The target is an Armadillo repeat-containing domain-containing protein from Delphacidae, possibly a single domain of it.

Target sequence: MFSTFKSLKQRTSKNKPERKEFLKLLVHEFNNTPSQEMKQQTLANLANFAYDPINYGYLKENSILNVFMDTLNDGDPILVRFAAAGLCNIVLDPETKDYVIANGGIEAISRCLSSKDEQTVESCITALMYLVTNESKAAITSAEVIQCMLLFADSTNVRLSNLAKIFLEDYCTPQQIDAVKNSVQFIPLPTT

Starting minibinder: MFEERKDLQLELFRLVKKNGDPEEIKEMALKFVELMNEHSPFPFNEEDKEEYADDYISIFKKQL

In silico complex, binder last:
Amino acid sequence: MFSTFKSLKQRTSKNKPERKEFLKLLVHEFNNTPSQEMKQQTLANLANFAYDPINYGYLKENSILNVFMDTLNDGDPILVRFAAAGLCNIVLDPETKDYVIANGGIEAISRCLSSKDEQTVESCITALMYLVTNESKAAITSAEVIQCMLLFADSTNVRLSNLAKIFLEDYCTPQQIDAVKNSVQFIPLPTT
Amino acid sequence: MFEERKDLQLELFRLVKKNGDPEEIKEMALKFVELMNEHSPFPFNEEDKEEYADDYISIFKKQL
Repeated sequence: MFSTFKSLKQRTSKNKPERKEFLKLLVHEFNNTPSQEMKQQTLANLANFAYDPINYGYLKENSILNVFMDTLNDGDPILVRFAAAGLCNIVLDPETKDYVIANGGIEAISRCLSSKDEQTVESCITALMYLVTNESKAAITSAEVIQCMLLFADSTNVRLSNLAKIFLEDYCTPQQIDAVKNSVQFIPLPTT
Repeated sequence: MFEERKDLQLELFRLVKKNGDPEEIKEMALKFVELMNEHSPFPFNEEDKEEYADDYISIFKKQL
């Protein structure tokens, strides 16, 4: 960890002010633009930064996690899509993962499984998989979430069905799955 | 645009979690960082690609 992080800092030292200033500009634009289209584009750019682990420190310094988390509740489904995409990437950082778990993120991400936007659902399935620990597994593999995955596994959207099958295969037991199938009449499906 | 990177990232995560073949992990991580770099406003130099891939693998291992 320490030596790896030190190596990353050395490679980016000449670009450090540019990355930090660019992220500040994006956050300022997101918070201040009256244009919904510009707000969508800016959030997409912020989510794109989350793919590169060198940016995790900068993203944390600018409270970008809070931007993603708060935006999951936005009325604009395109903003929710990009917030889910960014969140899905940044939770690979261990400190961010712990923060998200401690601050109701599993429940918030699970609620987005009922989104009509399939890209949002796909990002949320992936984020839940990245959030699994020995301690969080029970909350993530709830009966409601497994019911969603069973429904998505039958989707004509190949990417969505593949993600749901991976979730069921990697994190759920046959016992959990059978219990949900046998009690489907008494467990409300998360819809819409 | 996001979909291809997310799929490759998840595939890499699963391979690392299974303690997969280190050469296969490295090859996949190189592929991912190349794809990431194509969309970056701050692209890394080609000479740094392998170090970036190793750093990314290290992050996934800490997740586990």

Every structure and every effect on binding described here comes from computation, not experiment.

The first step mutates the starting binder from F to L at position 13, and the predicted result is weaker binding. In the first helix, F13 rests against the target's L92 and Y130, whereas leucine reaches only Y130. Binder Q9 also loses hold of both, though it gains a hydrogen bond to target N89. A ring seems better sized for this patch. The starting design remains the incumbent.

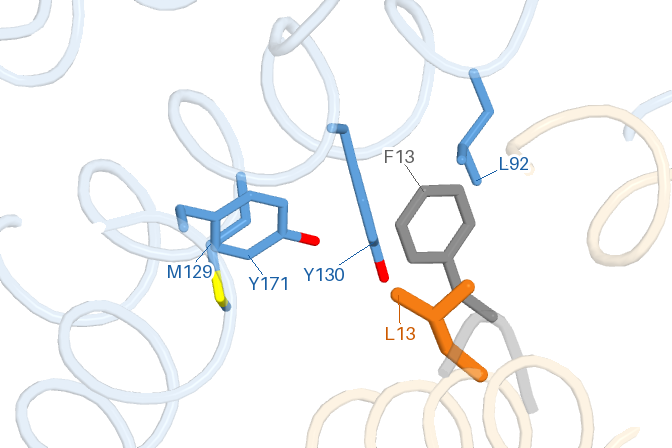
F to L at position 13 beside target L92 and Y130, with the old side chain gray, the new one orange and target residues blue. In every panel, a dashed line is a polar contact in that particular model; some don't hold up in repeat predictions, and the text doesn't count them.

Next come E to Q at position 3, R to W at 5, H to L at 39 and Y to F at 52. Versus the incumbent, this variant is expected to be a far weaker binder. Q3 removes a like-charge pairing with target E122, and F52 meets target R11. However, W5 and L39 both forfeit hydrogen bonds to target N48. Blame cannot be apportioned, and all four are dropped.

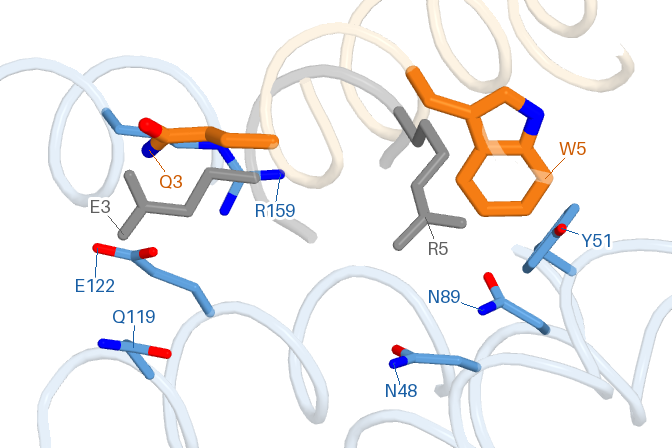
E to Q at position 3 and R to W at 5, with target N48, Y51, N89, E122 and R159.

Relative to the incumbent, the variant with R to M at position 5 is predicted to bind better. Methionine stays against target Y51 but gives up the hydrogen bond to N48, so that bond looks dispensable. Meanwhile, binder K6 leaves the like-charged target R159 and the bond to S123, and hydrogen-bonds to N89 and the A85 backbone. This rearrangement may explain the gain. M5 is carried forward.

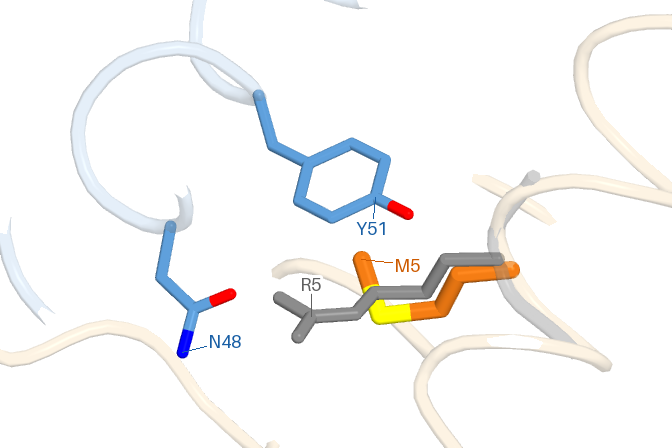
R to M at position 5, with target N48 and Y51.

Pairing L to I at position 10 with P to Y at 43 produces weaker predicted binding. Isoleucine, which branches close to the backbone, trades target M129 and a backbone hydrogen bond to Y130 for contact with T126 and L163. Y43, in a loop, reaches target K9. The binder shifts, and its K6 loses A85 and N89. Neither mutation is kept.

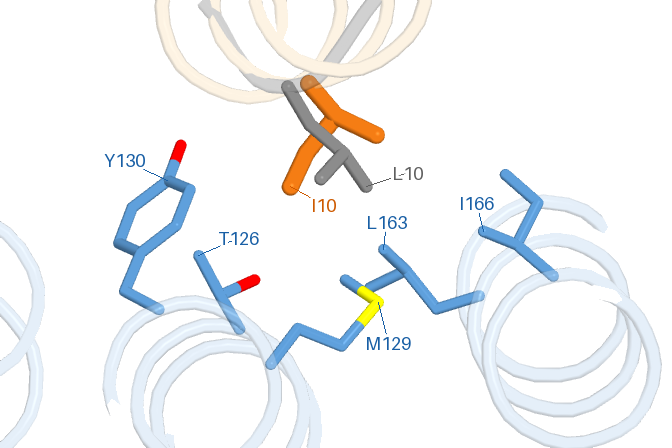
L to I at position 10, with target T126, M129, Y130 and L163.

The next step combines M to A at position 5, K to L at 17, F to I at 42 and F to K at 60, giving what is modelled as a much weaker binder. Alanine cannot reach target Y51. The loop residue F42 lies among target E18, R19, F22 and F49, but isoleucine retains only R19. L17 meets target Y171, K60 still touches L92, and the binder moves. Lost nonpolar contact is a plausible cause, and the incumbent stands.

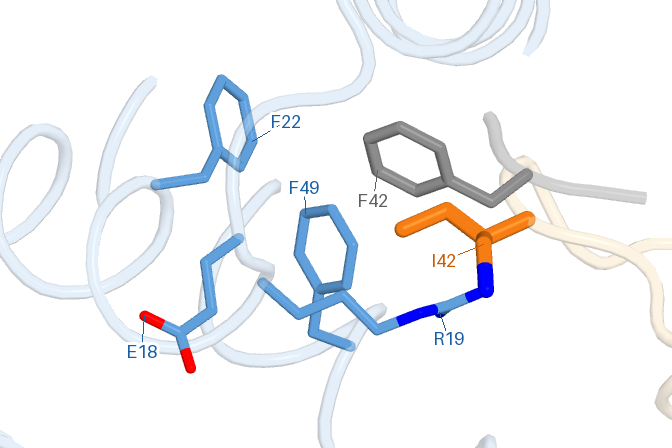
F to I at position 42, with target E18, R19, F22 and F49.

With F to L at position 2, the design is expected to bind about as well as the incumbent. A backbone hydrogen bond to target Y51 gives way to a glancing contact, suggesting that this terminal residue contributes little. F2 stays.

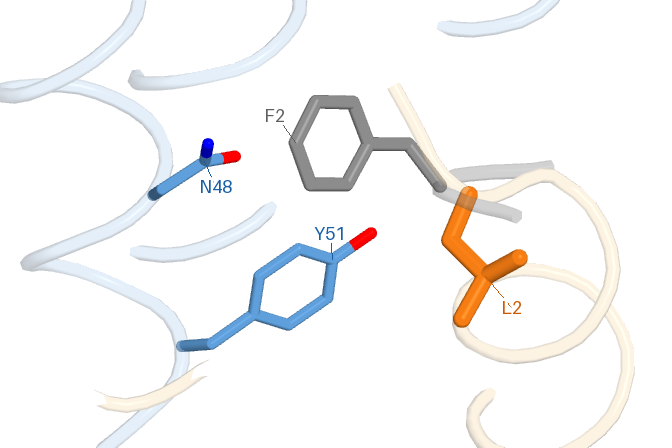
F to L at position 2, with target N48 and Y51.

What K to R at position 6 and Q to H at 63 produce together is tighter predicted binding. R6 preserves the hydrogen bonds to target A85 and N89, and now lies against C88. In the third helix, H63 keeps the bonds to the V91 and Y130 backbones, loses one to K97, and adds close contact with Y130. Both seem to fit more snugly while retaining polar partners, though their effects cannot be separated. This becomes the incumbent.

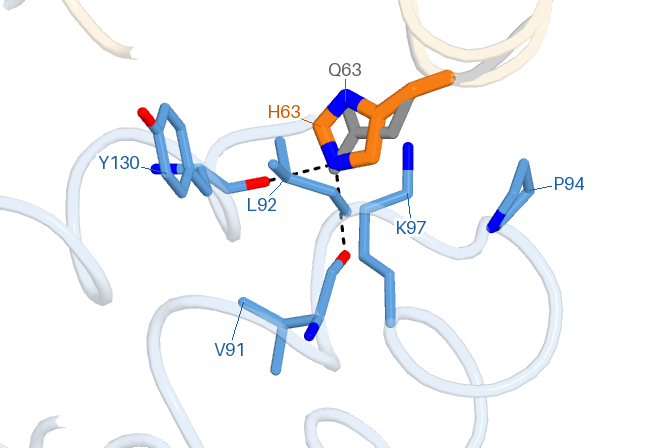
Q to H at position 63, with target V91, L92, K97 and Y130.

Versus the incumbent, the variant with K to R at position 17 is predicted to be about as good a binder. Arginine keeps the contact with target Y171 and adds a hydrogen bond to the D170 backbone, while binder I59 loses target Y56. An extra bond need not bring a net gain, and the mutation is set aside.

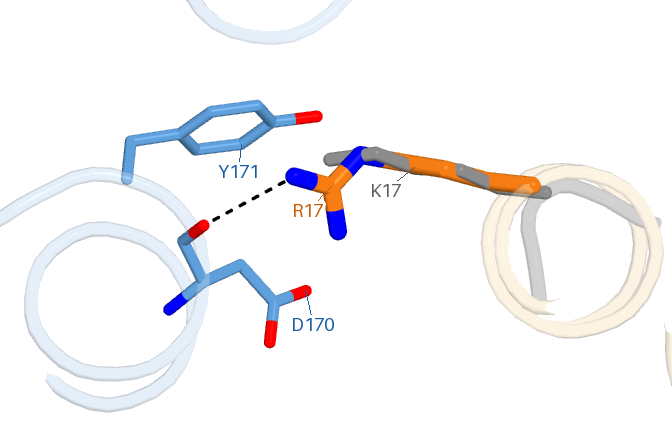
K to R at position 17, with target D170 and Y171.

A design with F to W at position 2, M to E at 36, D to W at 55 and H to Y at 63 is predicted to bind worse than the incumbent. W2 adds target Y51, and W55 finds target F5, P53 and I54, where aspartate had no steady partner. But E36 puts negative charge beside target D52, and Y63 loses histidine's hydrogen bonds. These costs may outweigh the new contacts. The incumbent holds.

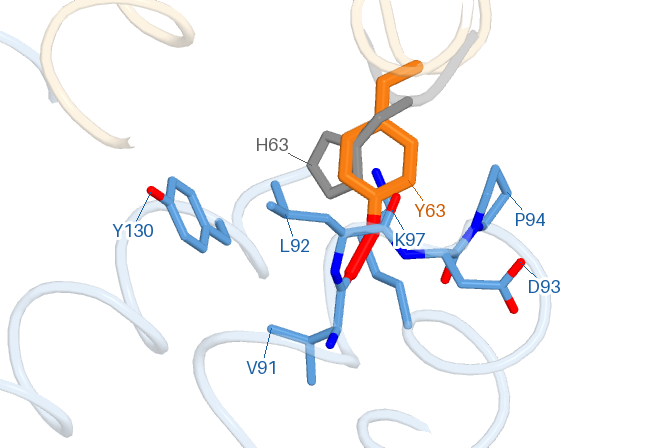
H to Y at position 63, with target V91, L92, P94, K97 and Y130.

Mutating E to D at position 24 leaves predicted binding essentially unaltered. Neither side chain, in the second helix, makes lasting contact with the target, so shortening it has little to affect. E24 stays.

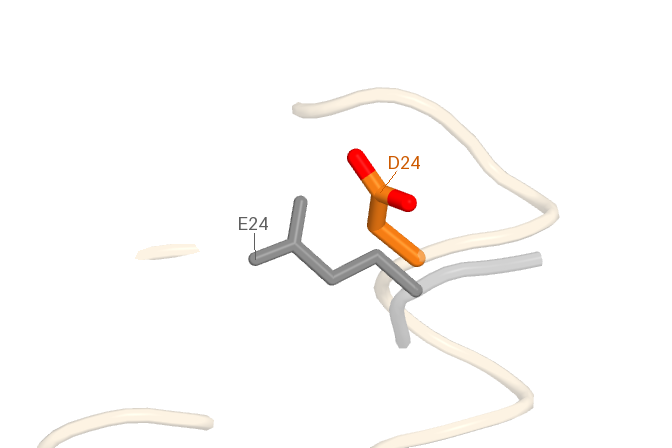
E to D at position 24, with no target residue near enough to draw.

The variant with F to Y at position 13, K to R at 17, D to F at 55 and Y to F at 56 is computed to be a stronger binder than the incumbent. Y13 keeps target L92 and Y130, F56 keeps P53, and R17 again bonds to the D170 backbone. The conspicuous change is F55, which nestles among target F5, L8, K9, P53 and I54, a largely nonpolar surface suited to a ring. Binder Y52 also gains a hydrogen bond to target D52. F55 is a plausible contributor, but it is not tested alone. All four are carried forward.

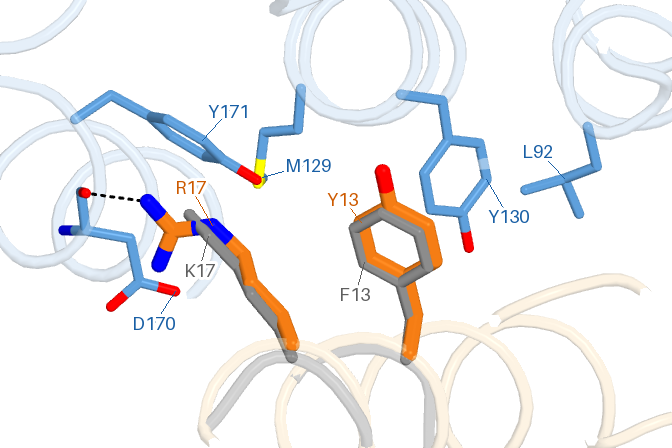
F to Y at position 13 and K to R at 17, with target L92, Y130, D170 and Y171.

Relative to this new incumbent, the variant with F to Y at position 2 is expected to bind about the same. Tyrosine keeps target N48 and lets go of Y51, further evidence that the position is tolerant. It is not adopted.

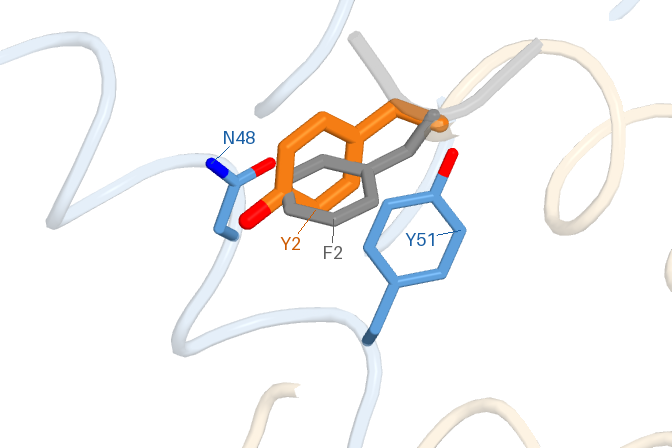
F to Y at position 2, with target N48 and Y51.

Reverting Y to F at position 13 yields no clear change in predicted binding. Either ring spans target L92 and Y130, so the hydroxyl appears optional and is unlikely to explain the earlier gain. The incumbent keeps Y13.

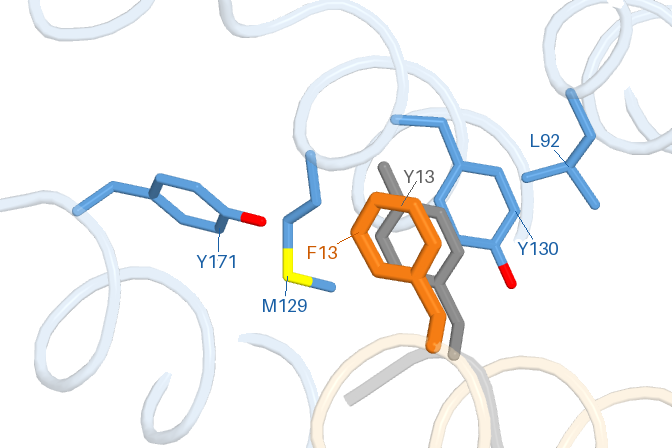
Y to F at position 13, with target L92 and Y130.

With Q to M at position 9, E to R at 51, D to N at 54 and H to Y at 63, the design is predicted to be a far weaker binder. M9 cannot reproduce glutamine's hydrogen bonds to target N89 and Y130. Reversing the charge at 51 removes the salt bridge to target R11, N54 leaves target F5, and Y63 touches only P94. Binder R6 also loses its bonds to A85 and N89. The polar network seems to unravel, with no single culprit identifiable, and the set is discarded.

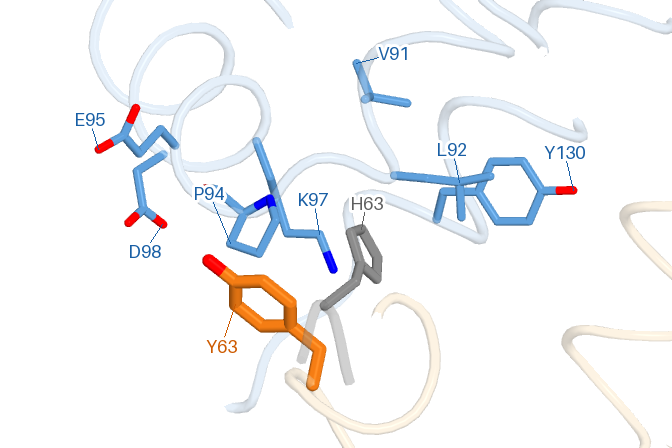
H to Y at position 63, with target V91, L92, P94, K97 and Y130.

Combining F to Y at position 2 with P to V at 41 gives about the same predicted binding as the incumbent. Y2 gains a hydrogen bond to target N48 but loses Y51, while valine takes over proline's contact with target F22. The exchange appears even, and neither is kept.

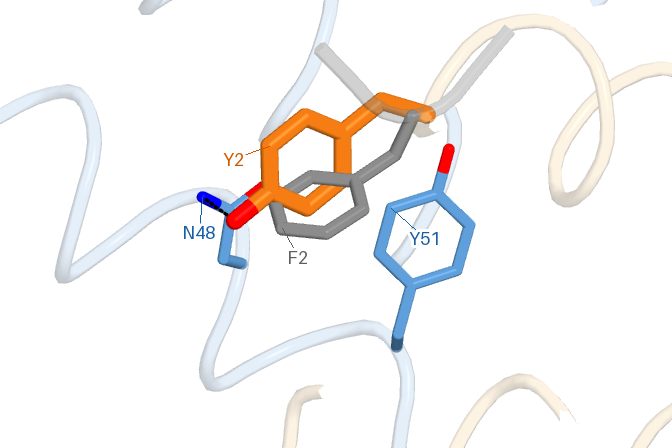
F to Y at position 2, with target N48 and Y51.

The best design overall is therefore the incumbent carrying M5, R6, Y13, R17, F55, F56 and H63. It is predicted to bind far better than the start, with a confidently modelled interface.

Its sequence: MFEEMRDLQLELYRLVRKNGDPEEIKEMALKFVELMNEHSPFPFNEEDKEEYADFFISIFKKHL

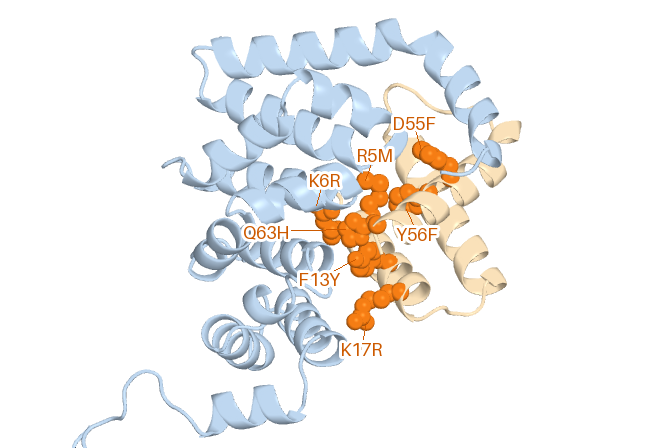
The whole final complex, with the target pale blue, the binder pale orange and side chains that differ from the start as orange spheres.

Along the binder's first helix, the predictions favor methionine at 5 against target Y51 and an aromatic ring at 13 across L92 and Y130. These two have support from single mutations, whereas most other preferences are inferred from grouped changes and contacts. R6 and Q9 supply hydrogen bonds around target N89, L10 covers M129 and Y130, and D7 and R14 complement the charges of target R159 and of E169 and D170, respectively.

Elsewhere, the models favor phenylalanine at 42 against target F22 and F49, and at 55 against F5, L8, P53 and I54. They also favor acids at 48 and 51 facing target R11, and histidine at 63 bonding to the target backbone. Binder positions 2 and 24 tolerate the substitutions tried, as 17 does lysine or arginine.

The predictions argue against leucine at 13 and, less directly, against shrinking 5 or 42, removing the polar group at 9, or placing tyrosine at 63. They likewise caution against an acid beside target D52 or a base facing target R11.